Substitutions in an antibody Fv modelled against a MOSC domain-containing protein

The target, a MOSC domain-containing protein from Pseudomonadota: MASINELKTHFLHPGKIEWIGLRNSQSREIIHVDTAEVLLDHGLVGDKSAQKPGSKRQITLIQAEYFSVMESFLHKKKISPEILRRNIVVSGINLSVLLKNNLKINGVIIEITGNCAPCKKMEEALGFGAFNAMRNHGGVNAAVRKGGVISVGDEVQVSIEKSSVDSPQKLLF

The starting Fv: VH: QVQLQQSGAELVKPGASVKLSCKASGYTLIGVYIQWVKQRPGQGLEWIGEIDLYLGNANYNQKFKGKATLTVDTSSSTAYMQLSSLTSEDSAVYYCANGITALDYWGQGTTLTVSS VL: DVVMTQTPLSLPVSLGDQASISCRSSQSLLTPIRINRLHWYLQKPGQSPKLLIYKADDRYSGVPDRFSGSGSGTDFTLKISRVEAEDLGVYFCSQLLYRRSTFGGGTKLEIK

Computed backbone of the complex, before any changes:
């Protein structure tokens, strides 16, 4: 019988990048991009979080599946990715179980460093109840461990270190 | 506001190569993608590929691999498409366009005629 | 590859008529973020294509409200509520899914 830690690594499919956005440091504009350069220990080139090294919140990620959860709670249709102000939308994998684990994306390595809590200003963006609706569904923070280039449509693979799993890592790809 | 200016009409012989240009202006360099589209006379639109103006990585329609080569000159904000081993099938109007979700900015088109 | 099929190929109308154009894709264009990656363009004679509708039902800036898009997944429709002379030309649907694009064959809107 597989351990609980082993079961957390059982993904039916690799993830996929659905959307990438960059937060302009000089305005509140979100720049939607198809491809982004990822800098070691900084984040995404052109994103305001990439200006300083060493943060635990160099890149923010949210699951595409959480959009329908928030739409249901808020009685809204078509919540736009720009409103959530996360850098990367990923489909097909549960990011919330991967704290301290690595994601591999086209040679880039990022480590999930914690939950990304909703900002109090989310009520201004999505209306009454939005902060509550996003709690525990706001995605994750990550730090860059190996840089490179990522694109919409790239596969997101989970990389589990040997010491965190009782059995050899198994990719469902 | 993005503006795309394409190079002028070309008349070339079969078997030759040609290099078409698309100069982009009115934007920041990061996050700009140039799509290339072919349209033969009286025909529909056919996607050739795309290139990132900043990173220079290209992505091609499989049909055009070996026919088209996409490059960029970031200092001049210009994308290029080289078409090789030209035949009459390559006679068309070629568009460059900009966009990620949809193609909201289009160049004026470059007419290529391949004739002996 | 995603195949885009438009019908009809030619659509003769009288000015003031309603027009309806169909586009079908071989794969669902509805992404996991609940966005249909289906777009509509108009190409007038001698001009480059111009974006009309993106994400199936969003009108692009400056497009008159007589144009509307609908549908989801694999079946999409463009409607023109009252055709004007400036609306004549060839309409294309397209998809741009995961950095690959394909176009429908086009529908020529012309006067009877």
């Amino acid at each position: 019988m597989a351990s609980i830690n082993e079961l957390k690594t059982h993904f039916l499919h690799p993830g996929k990048i659905e959307w990438i956005g960059l937060r302009n440091s000089q305005s509140r504009e979100i720049i939607h991009v198809d491809t982004a350069e990822v800098l070691l220990d900084h984040g995404l080139v052109g994103d305001k979080s990439a200006q300083k090294p060493g943060s635990k919140r160099q890149i923010t990620l949210i699951q595409a599946e959480y959009f329908s959860v928030m739409e249901s709670f808020l009685h809204k249709k078509k919540i736009s990715p720009e409103i959530l102000r996360r850098n990367i939308v990923v489909s097909g994998i549960n990011l919330s179980v991967l704290l301290k684990n690595n994601l591999k994306i086209n040679g880039v390595i990022i480590e999930i460093t914690g939950n990304c809590a909703p900002c109090k200003k989310m009520e201004e963006a999505l209306g009454f109840g939005a902060f509550n609706a996003m709690r525990n569904h706001g995605g994750v923070n990550a730090a860059v461990r190996k840089g490179g280039v990522i694109s919409v449509g790239d596969e997101v693979q989970v990389s589990i270190e040997k010491s965190s799993v009782d059995s050899p890592q198994k990719l469902l790809f | 506001q993005v503006q795309l200016q394409q190079s002028g009409a070309e008349l070339v012989k079969p078997g030759a190569s040609v290099k078409l240009s698309c100069k982009a202006s009115g934007y920041t360099l990061i996050g700009v993608y140039i799509q290339w589209v072919k349209q033969r006379p009286g025909q529909g639109l056919e996607w050739i590929g795309e290139i990132d103006l900043y990173l220079g990585n290209a992505n091609y329609n499989q049909k055009f691999k070996g026919k088209a080569t996409l490059t960029v000159d970031t200092s001049s904000s210009t994308a290029y498409m080289q078409l090789s081993s030209l035949t009459s099938e390559d006679s068309a109007v070629y568009y460059c366009a900009n966009g990620i979700t949809a193609l909201d900015y289009w160049g004026q088109g470059t007419t290529l005629t391949v004739s002996s | 590859d995603v195949v885009m099929t438009q019908t009809p190929l030619s659509l003769p109308v009288s000015l003031g008529d309603q027009a309806s154009i169909s586009c079908r894709s071989s794969q669902s264009l509805l992404t996991p973020i609940r966005i249909n990656r289906l777009h509509w363009y108009l190409q007038k004679p001698g001009q480059s294509p111009k974006l009309l509708i993106y994400k199936a039902d969003d009108r692009y800036s400056g497009v008159p409200d007589r144009f509307s898009g609908s549908g989801s997944g694999t079946d999409f429709t463009l409607k023109i509520s009252r055709v004007e002379a400036e609306d004549l030309g060839v309409y294309f649907c397209s998809q741009l899914l995961y950095r690959r694009s394909t176009f429908g064959g086009g529908t020529k809107l012309e006067i009877k």

The site spanned strands, loops and helices of the target. Binder residues here carry the prefix VH or VL, numbered sequentially along each chain; unprefixed residues are the target's. Every structure and binding effect described is a computed prediction rather than a measurement.

At the start, VH Tyr33 and VH Ile100 met the stretch from His32 to Thr35, with the acidic VH Glu50 close to the like-charged Asp34. VL Tyr98 lay against the strand bearing Lys16 and Glu18, and VL Ile33 against a hydrophobic patch including Trp19, Phe67 and Val89. VL Arg34 and VL Asp57 formed salt bridges with Glu71 and Lys78, respectively. This design was the first baseline.

The first design made the substitution VL Arg99Lys in CDR-L3, where the arginine had rested against Asp34 and Ser151. The calculation strongly disfavored it, and no reliable complex emerged. Lysine keeps the charge, so the position probably depended on arginine's reach or its broad, flat guanidinium group.

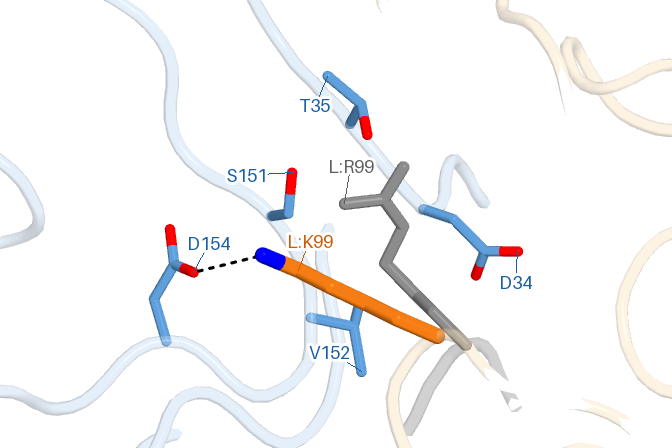
VL Arg99Lys near Asp34, Ser151 and Val152, with the old side chain gray, the new one orange and target residues blue. Throughout, dashed lines are the polar contacts of just the one model drawn; some don't hold up in repeat predictions, and the text doesn't count them.

VL Leu96Lys changed a CDR-L3 residue that had no consistent contact with the target. Predicted affinity increased, and this became the baseline. The lysine formed a salt bridge with Asp34, plausibly giving that loop carboxylate a needed partner so near VH Glu50. Elsewhere, VH Tyr33 gained contact with Val33, VL Asp58 paired with Lys78, and VL Ile33 traded Trp19 for Pro81.

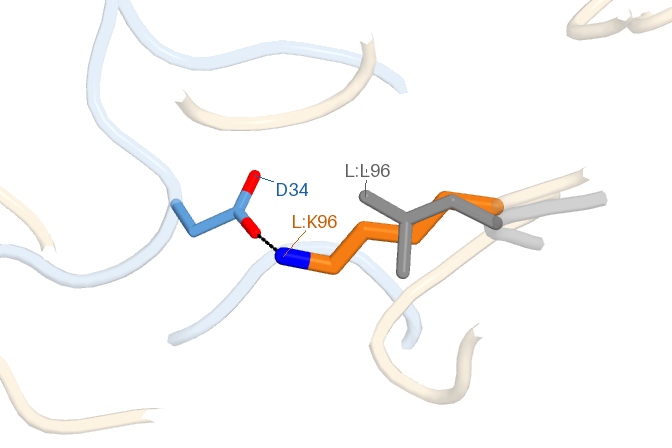
VL Leu96Lys beside Asp34.

The next design combined VH Tyr54Lys, VL Arg34Ala and VL Lys55Ser. The tyrosine had lain against Val45, the arginine had touched Ser68 and paired with Glu71, and the lysine had grazed Lys78. The predicted effect was strongly negative. The alanine only brushed Lys78, the other new residues made no lasting contact, and VH Tyr33 lost its hydrogen bond to the Asp34 backbone. Removing the salt bridge to the helix was a plausible cause, though it was not tested alone.

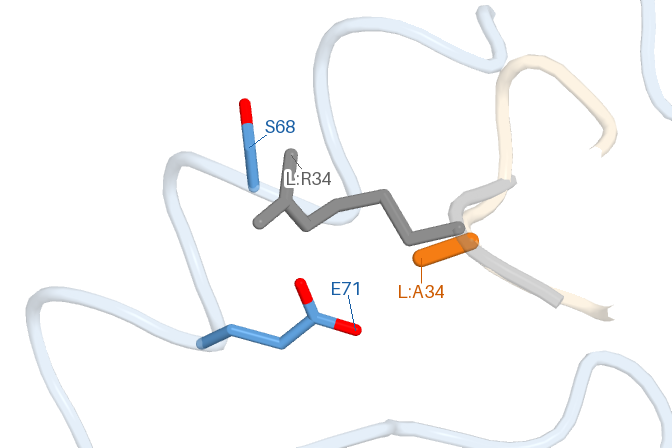
VL Arg34Ala with Ser68 and Glu71.

VH Ile30Val was paired with VL Asp57Pro. The isoleucine had lightly touched Leu22, Ile31 and Gly46, while the aspartate had bridged to Lys78. Predicted affinity fell sharply, and the Fv could not be placed with confidence. Proline removes the charge and constrains the CDR-L2 backbone, making it the likelier culprit, although the valine may have contributed.

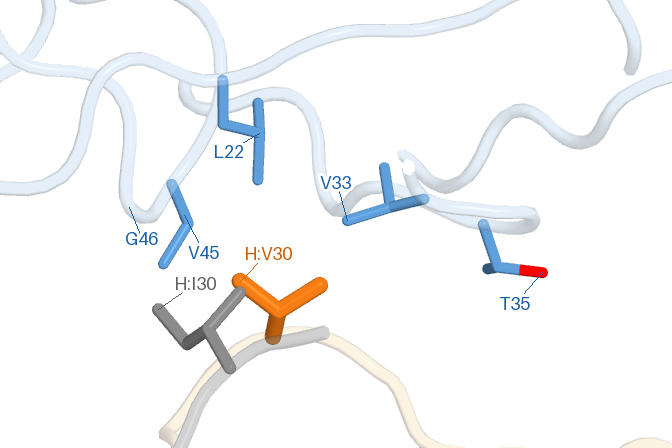
VH Ile30Val near Leu22, Val45 and Gly46.

VH Asn57Ile and VL Ser101Leu replaced a CDR-H2 residue that skimmed Thr35 and a CDR-L3 residue with no regular target contact. The calculation favored the pair, and both were carried into the new baseline. The isoleucine packed against Val149, while the leucine stayed off the target. Covering a hydrophobic strand residue could explain the gain, but an indirect effect of the leucine remained possible.

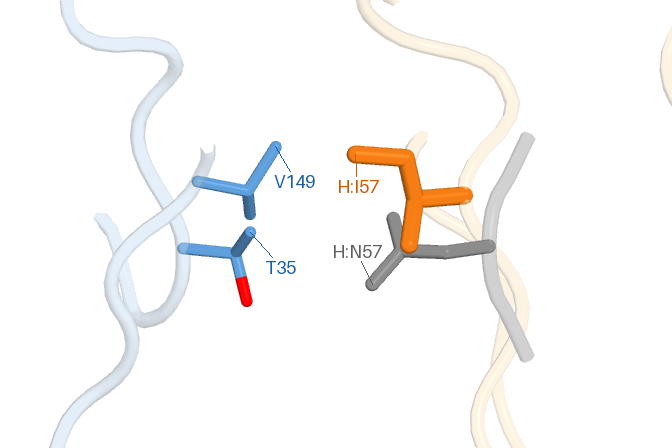
VH Asn57Ile with Thr35 and Val149.

VH Gly31Lys and VL Pro32Tyr altered the first CDR of each chain. The glycine had sat at the edge of Ile31, His32 and Val33, and the proline against Glu18 and Ser91. The result was a large decrease in predicted affinity. The tyrosine kept the proline's partners, the lysine found none, and VH Leu55 lost Ala36. These modest changes explained little; both loops may have relied on the backbone shapes that glycine and proline allow.

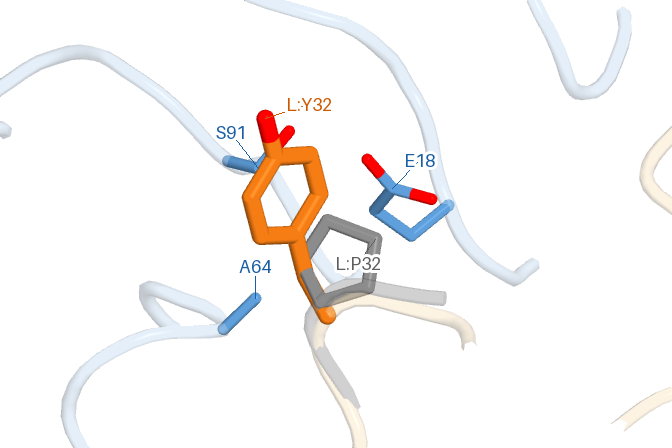
VL Pro32Tyr with Glu18, Ala64 and Ser91.

Another design brought together VL Pro32Thr, VL Asp58Glu and VL Arg99Trp. In the baseline, the proline contacted Glu18 and Ser91, the aspartate only brushed Lys78, and the arginine lay on Ser151. This set was heavily disfavored by the calculation and gave no dependable binding mode. Losing the arginine may have sufficed, given the earlier result with lysine there.

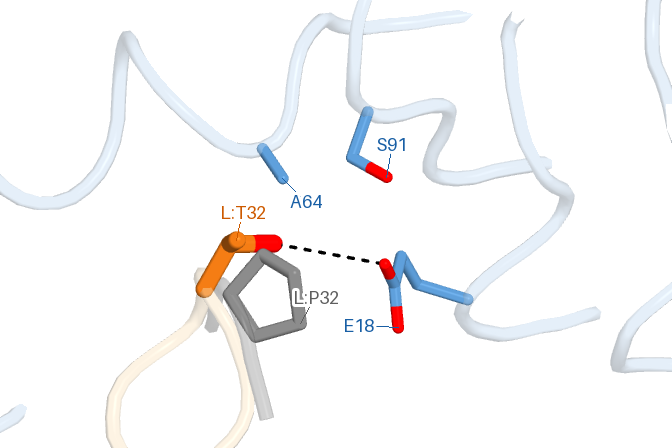
VL Pro32Thr with Glu18, Ala64 and Ser91.

VH Asp52Pro, VH Ile100Val and VL Arg37Tyr came next. The aspartate had grazed Thr35, the isoleucine had covered His32, Val33 and Asp34, and the arginine had hydrogen-bonded to the Glu18 backbone. The predicted effect was positive, and all three entered the baseline. The valine kept the same partners, the tyrosine packed against His32, and the proline made no persistent contact. VH Tyr54 now touched Val33 and hydrogen-bonded to the Thr35 backbone, while VL Ile33 returned from Pro81 to Trp19. Aromatic packing on histidine and the removal of an acid near Asp34 might both have helped, but neither was isolated.

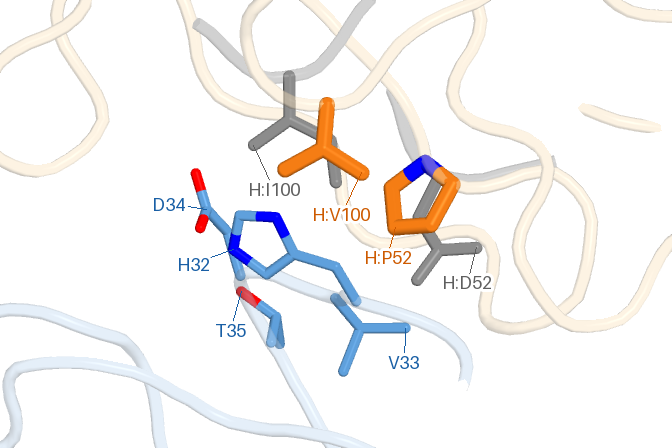
VH Ile100Val and VH Asp52Pro along His32, Val33, Asp34 and Thr35.

VH Thr28Leu, VH Leu55Asn and VL Tyr98Thr were then tried together. The threonine had just reached Asn24, and the leucine had rested on Thr35 and Glu37. The tyrosine had packed against Lys16, Glu18, Val152 and Gly153, also hydrogen-bonding to Glu18. Predicted affinity decreased. Both new VH residues made only glancing contacts, VL Thr98 disengaged, and VL Ile33 left Trp19 and Val89. The smaller or more polar replacements probably gave up too much packing, despite a new hydrogen bond from VL Arg99 to Thr35.

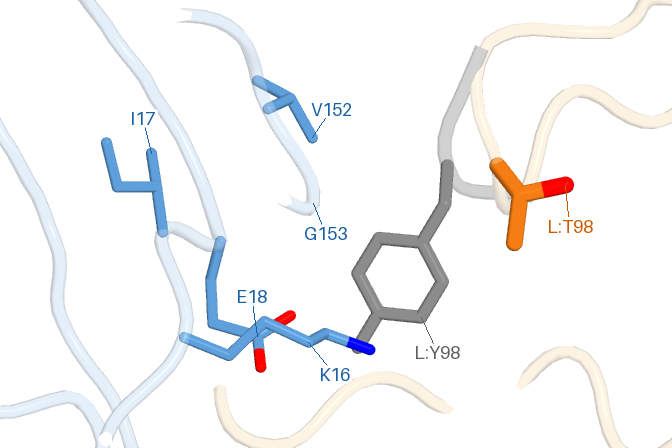
VL Tyr98Thr near Lys16, Glu18, Val152 and Gly153.

VH Thr101Ile, at a CDR-H3 position that skimmed His32, was combined with VL Tyr98His, at the tyrosine spanning Lys16, Glu18, Val152 and Gly153. The predicted effect was large and negative. The isoleucine packed on His32, but VL Tyr37 lost that contact, and the histidine merely grazed Lys16. Its shorter ring apparently could not reproduce tyrosine's packing or hydrogen bond, and the isoleucine may have displaced a useful neighbor.

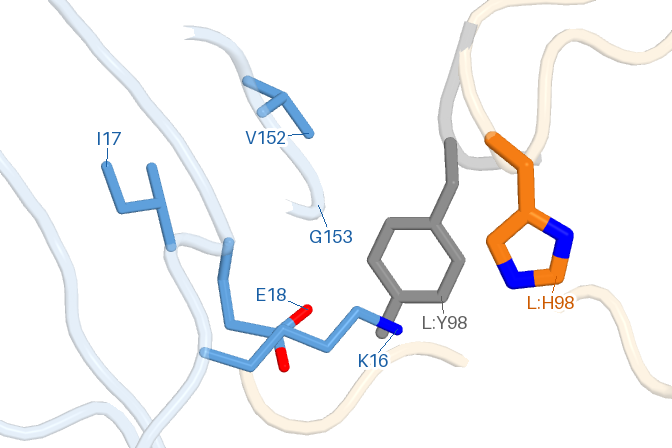
VL Tyr98His near Lys16, Glu18, Val152 and Gly153.

VH Tyr54Gly removed the CDR-H2 side chain that touched Val33 and hydrogen-bonded to the Thr35 backbone. Predicted affinity was essentially unchanged, and the baseline kept its tyrosine. The glycine made no sustained contact, which suggested that these interactions had added little on balance.

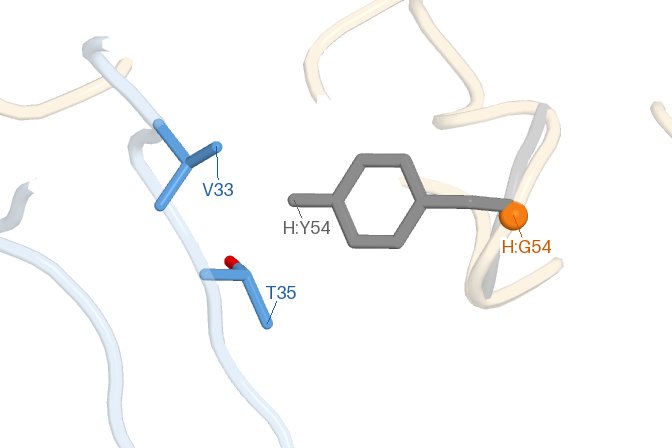
VH Tyr54Gly with Val33 and Thr35.

The following design carried VH Tyr33Trp, VL Lys96Arg and VL Arg99Lys. All three old residues had met Asp34: the tyrosine through packing and hydrogen bonds to the backbone there and at Thr35, the lysine through its salt bridge, and the arginine while also touching Ser151 and Val152. The calculation strongly disfavored the combination, leaving the complex poorly defined. Tryptophan lacks tyrosine's hydroxyl, but VL Arg99Lys had been as disruptive alone, so the other substitutions could not be judged.

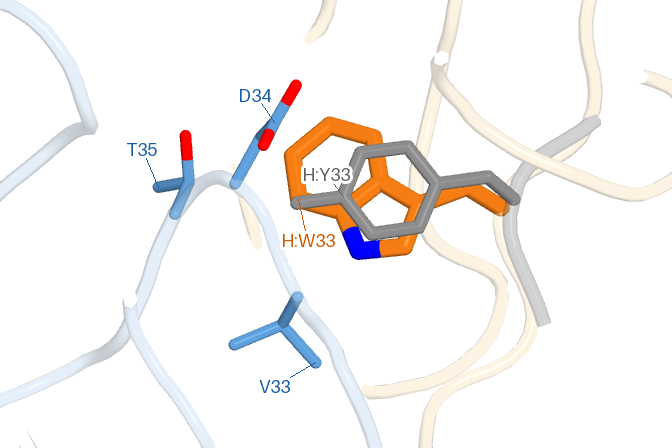
VH Tyr33Trp with Val33, Asp34 and Thr35, the variant overlaid on the earlier design's pose.

VL Tyr37Lys, VL Asp58Thr and VL Tyr98Lys replaced, respectively, the ring on His32, a salt-bridge partner of Lys78 and the ring bonded to Glu18. Predicted affinity went down. VL Lys37 only brushed Glu18 and Val152, the other two made no stable contact, and VL Ile33 again left Trp19 and Val89. Neither lysine formed a salt bridge with Glu18, so added charge seemed a poor replacement for aromatic packing.

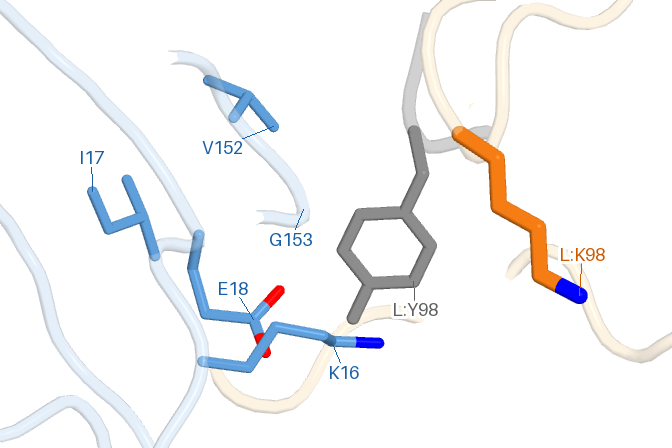
VL Tyr98Lys near Lys16, Glu18, Val152 and Gly153.

VH Thr101Arg with VL Tyr98Ile revisited the threonine at the edge of His32 and the tyrosine across Glu18 and its neighbors. This design was disfavored by the calculation. The arginine packed on His32 and bridged to Asp34, but VL Tyr37 and VL Arg99 lost those respective contacts. The isoleucine retained only Val152. The arginine probably competed for partners already served, while the isoleucine covered too little of the tyrosine's surface.

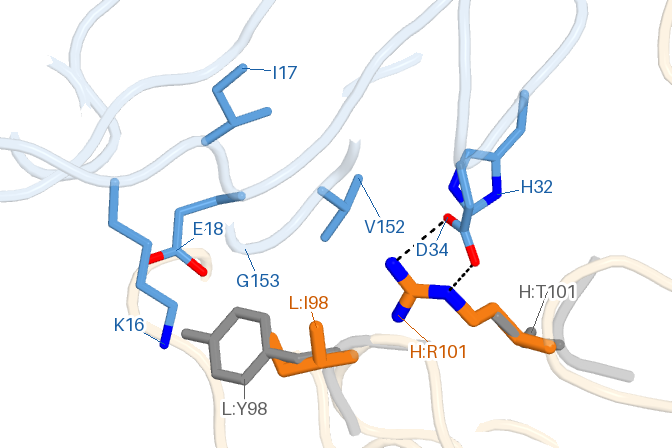
VL Tyr98Ile near Glu18 and Val152, and VH Thr101Arg near His32 and Asp34.

VH Ala102Tyr, VL Lys96Ala and VL Leu101Ser changed the salt-bridge partner of Asp34 and two residues without regular target contact. Predicted affinity dropped steeply. The Fv shifted on the target, the new tyrosine only grazed Asp34, and neither new VL residue engaged. VH Tyr33 lost Val33 and its bond to the Asp34 backbone. A new hydrogen bond from VH Thr101 to Asp34 apparently could not replace the lysine's anchoring.

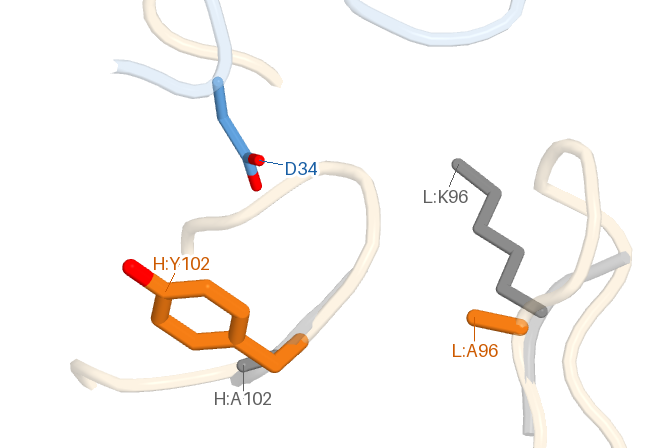
VL Lys96Ala and VH Ala102Tyr with Asp34, the old binder overlaid on the new pose.

VH Gly99Ile, VH Val100Asn and VL Thr31Gly altered a glycine that stayed off the target, the valine covering His32 through Asp34, and a threonine that brushed Glu18. The predicted effect was strongly negative. In a shifted complex, the asparagine hydrogen-bonded to the backbone of Asp34 and Thr35, while VH Tyr33 lost its bond to Asp34. The isoleucine skimmed Asp34 and the new glycine skimmed Glu18. Added bulk and polarity in CDR-H3 may have disturbed the fit more than the new bonds repaid.

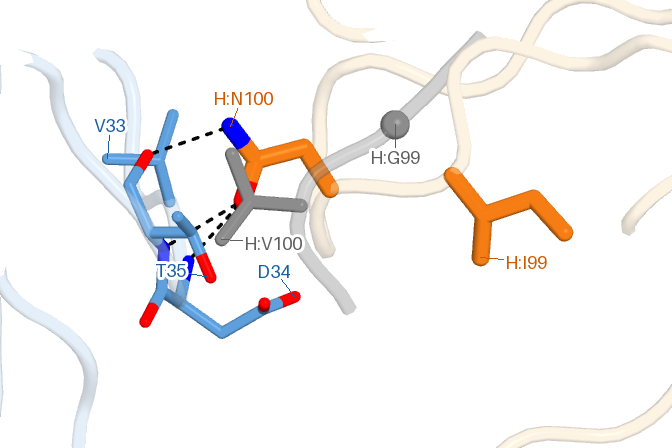
VH Val100Asn and VH Gly99Ile with Val33, Asp34 and Thr35, the old binder overlaid on the new pose.

VH Ile57Asn, VL Lys96Ala and VL Leu101Ser replaced the isoleucine on Val149, the lysine paired with Asp34 and the noncontacting leucine. The calculation disfavored this by a wide margin. None of the new residues held a contact, the Fv shifted, and VH Tyr33 again lost Val33 and the Asp34 backbone. The similar shift in both designs containing these VL substitutions pointed to that pair, most plausibly the lost salt bridge.

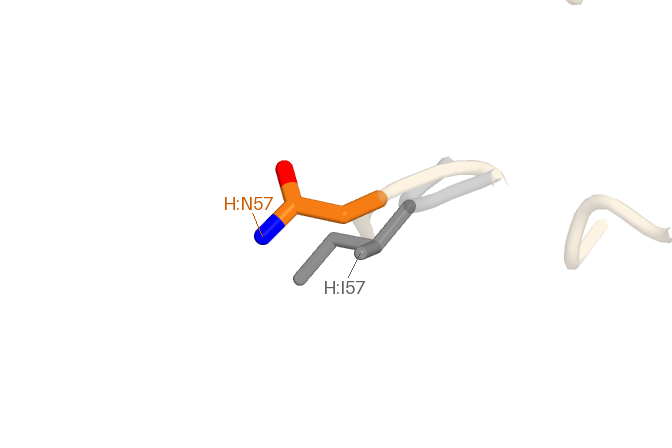
VH Ile57Asn, with the old binder overlaid on the new pose.

The best design overall carried VH Asp52Pro, VH Asn57Ile, VH Ile100Val, VL Arg37Tyr, VL Leu96Lys and VL Ser101Leu. Its predicted affinity was far above that of the start, and its interface was modelled with confidence.

Its sequence: VH: QVQLQQSGAELVKPGASVKLSCKASGYTLIGVYIQWVKQRPGQGLEWIGEIPLYLGIANYNQKFKGKATLTVDTSSSTAYMQLSSLTSEDSAVYYCANGVTALDYWGQGTTLTVSS VL: DVVMTQTPLSLPVSLGDQASISCRSSQSLLTPIRINYLHWYLQKPGQSPKLLIYKADDRYSGVPDRFSGSGSGTDFTLKISRVEAEDLGVYFCSQKLYRRLTFGGGTKLEIK

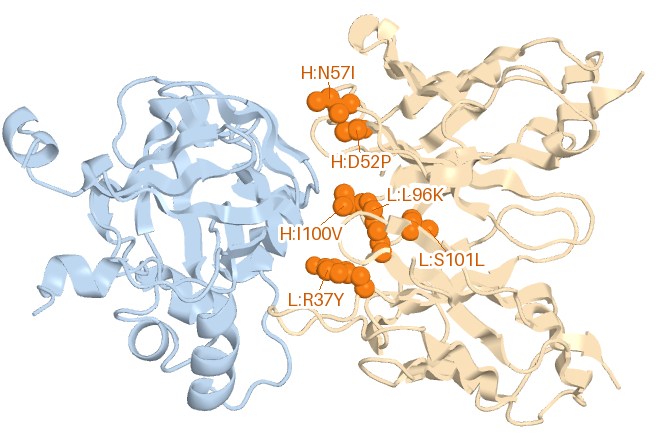
The whole final complex, with the target pale blue, the binder pale orange and side chains that differ from the start as orange spheres.

The predictions favored a binder organized around Asp34. The clearest evidence, from single substitutions, supported lysine at VL 96 for the salt bridge and arginine at VL 99 against Asp34, Ser151 and Val152. Around them, the favored arrangement had VH Tyr33 bonding to the target backbone and a compact hydrophobic residue at VH 100. Tyrosine at VL 98 appeared to suit the Glu18 surface, since every design replacing it was disfavored, though each carried other changes.

Evidence from combined substitutions also favored an aromatic ring at VL 37 on His32, a hydrophobic side chain at VH 57 on Val149, and retention of VL Arg34 opposite Glu71 and VL Asp57 opposite Lys78. VL Ile33 covered Trp19 and Val89 but was never varied, while the VH Tyr54 side chain appeared dispensable. The predictions argued against enlarging VH 99, 101 or 102, replacing VL Pro32, or exchanging established packing for extra charge or hydrogen bonds.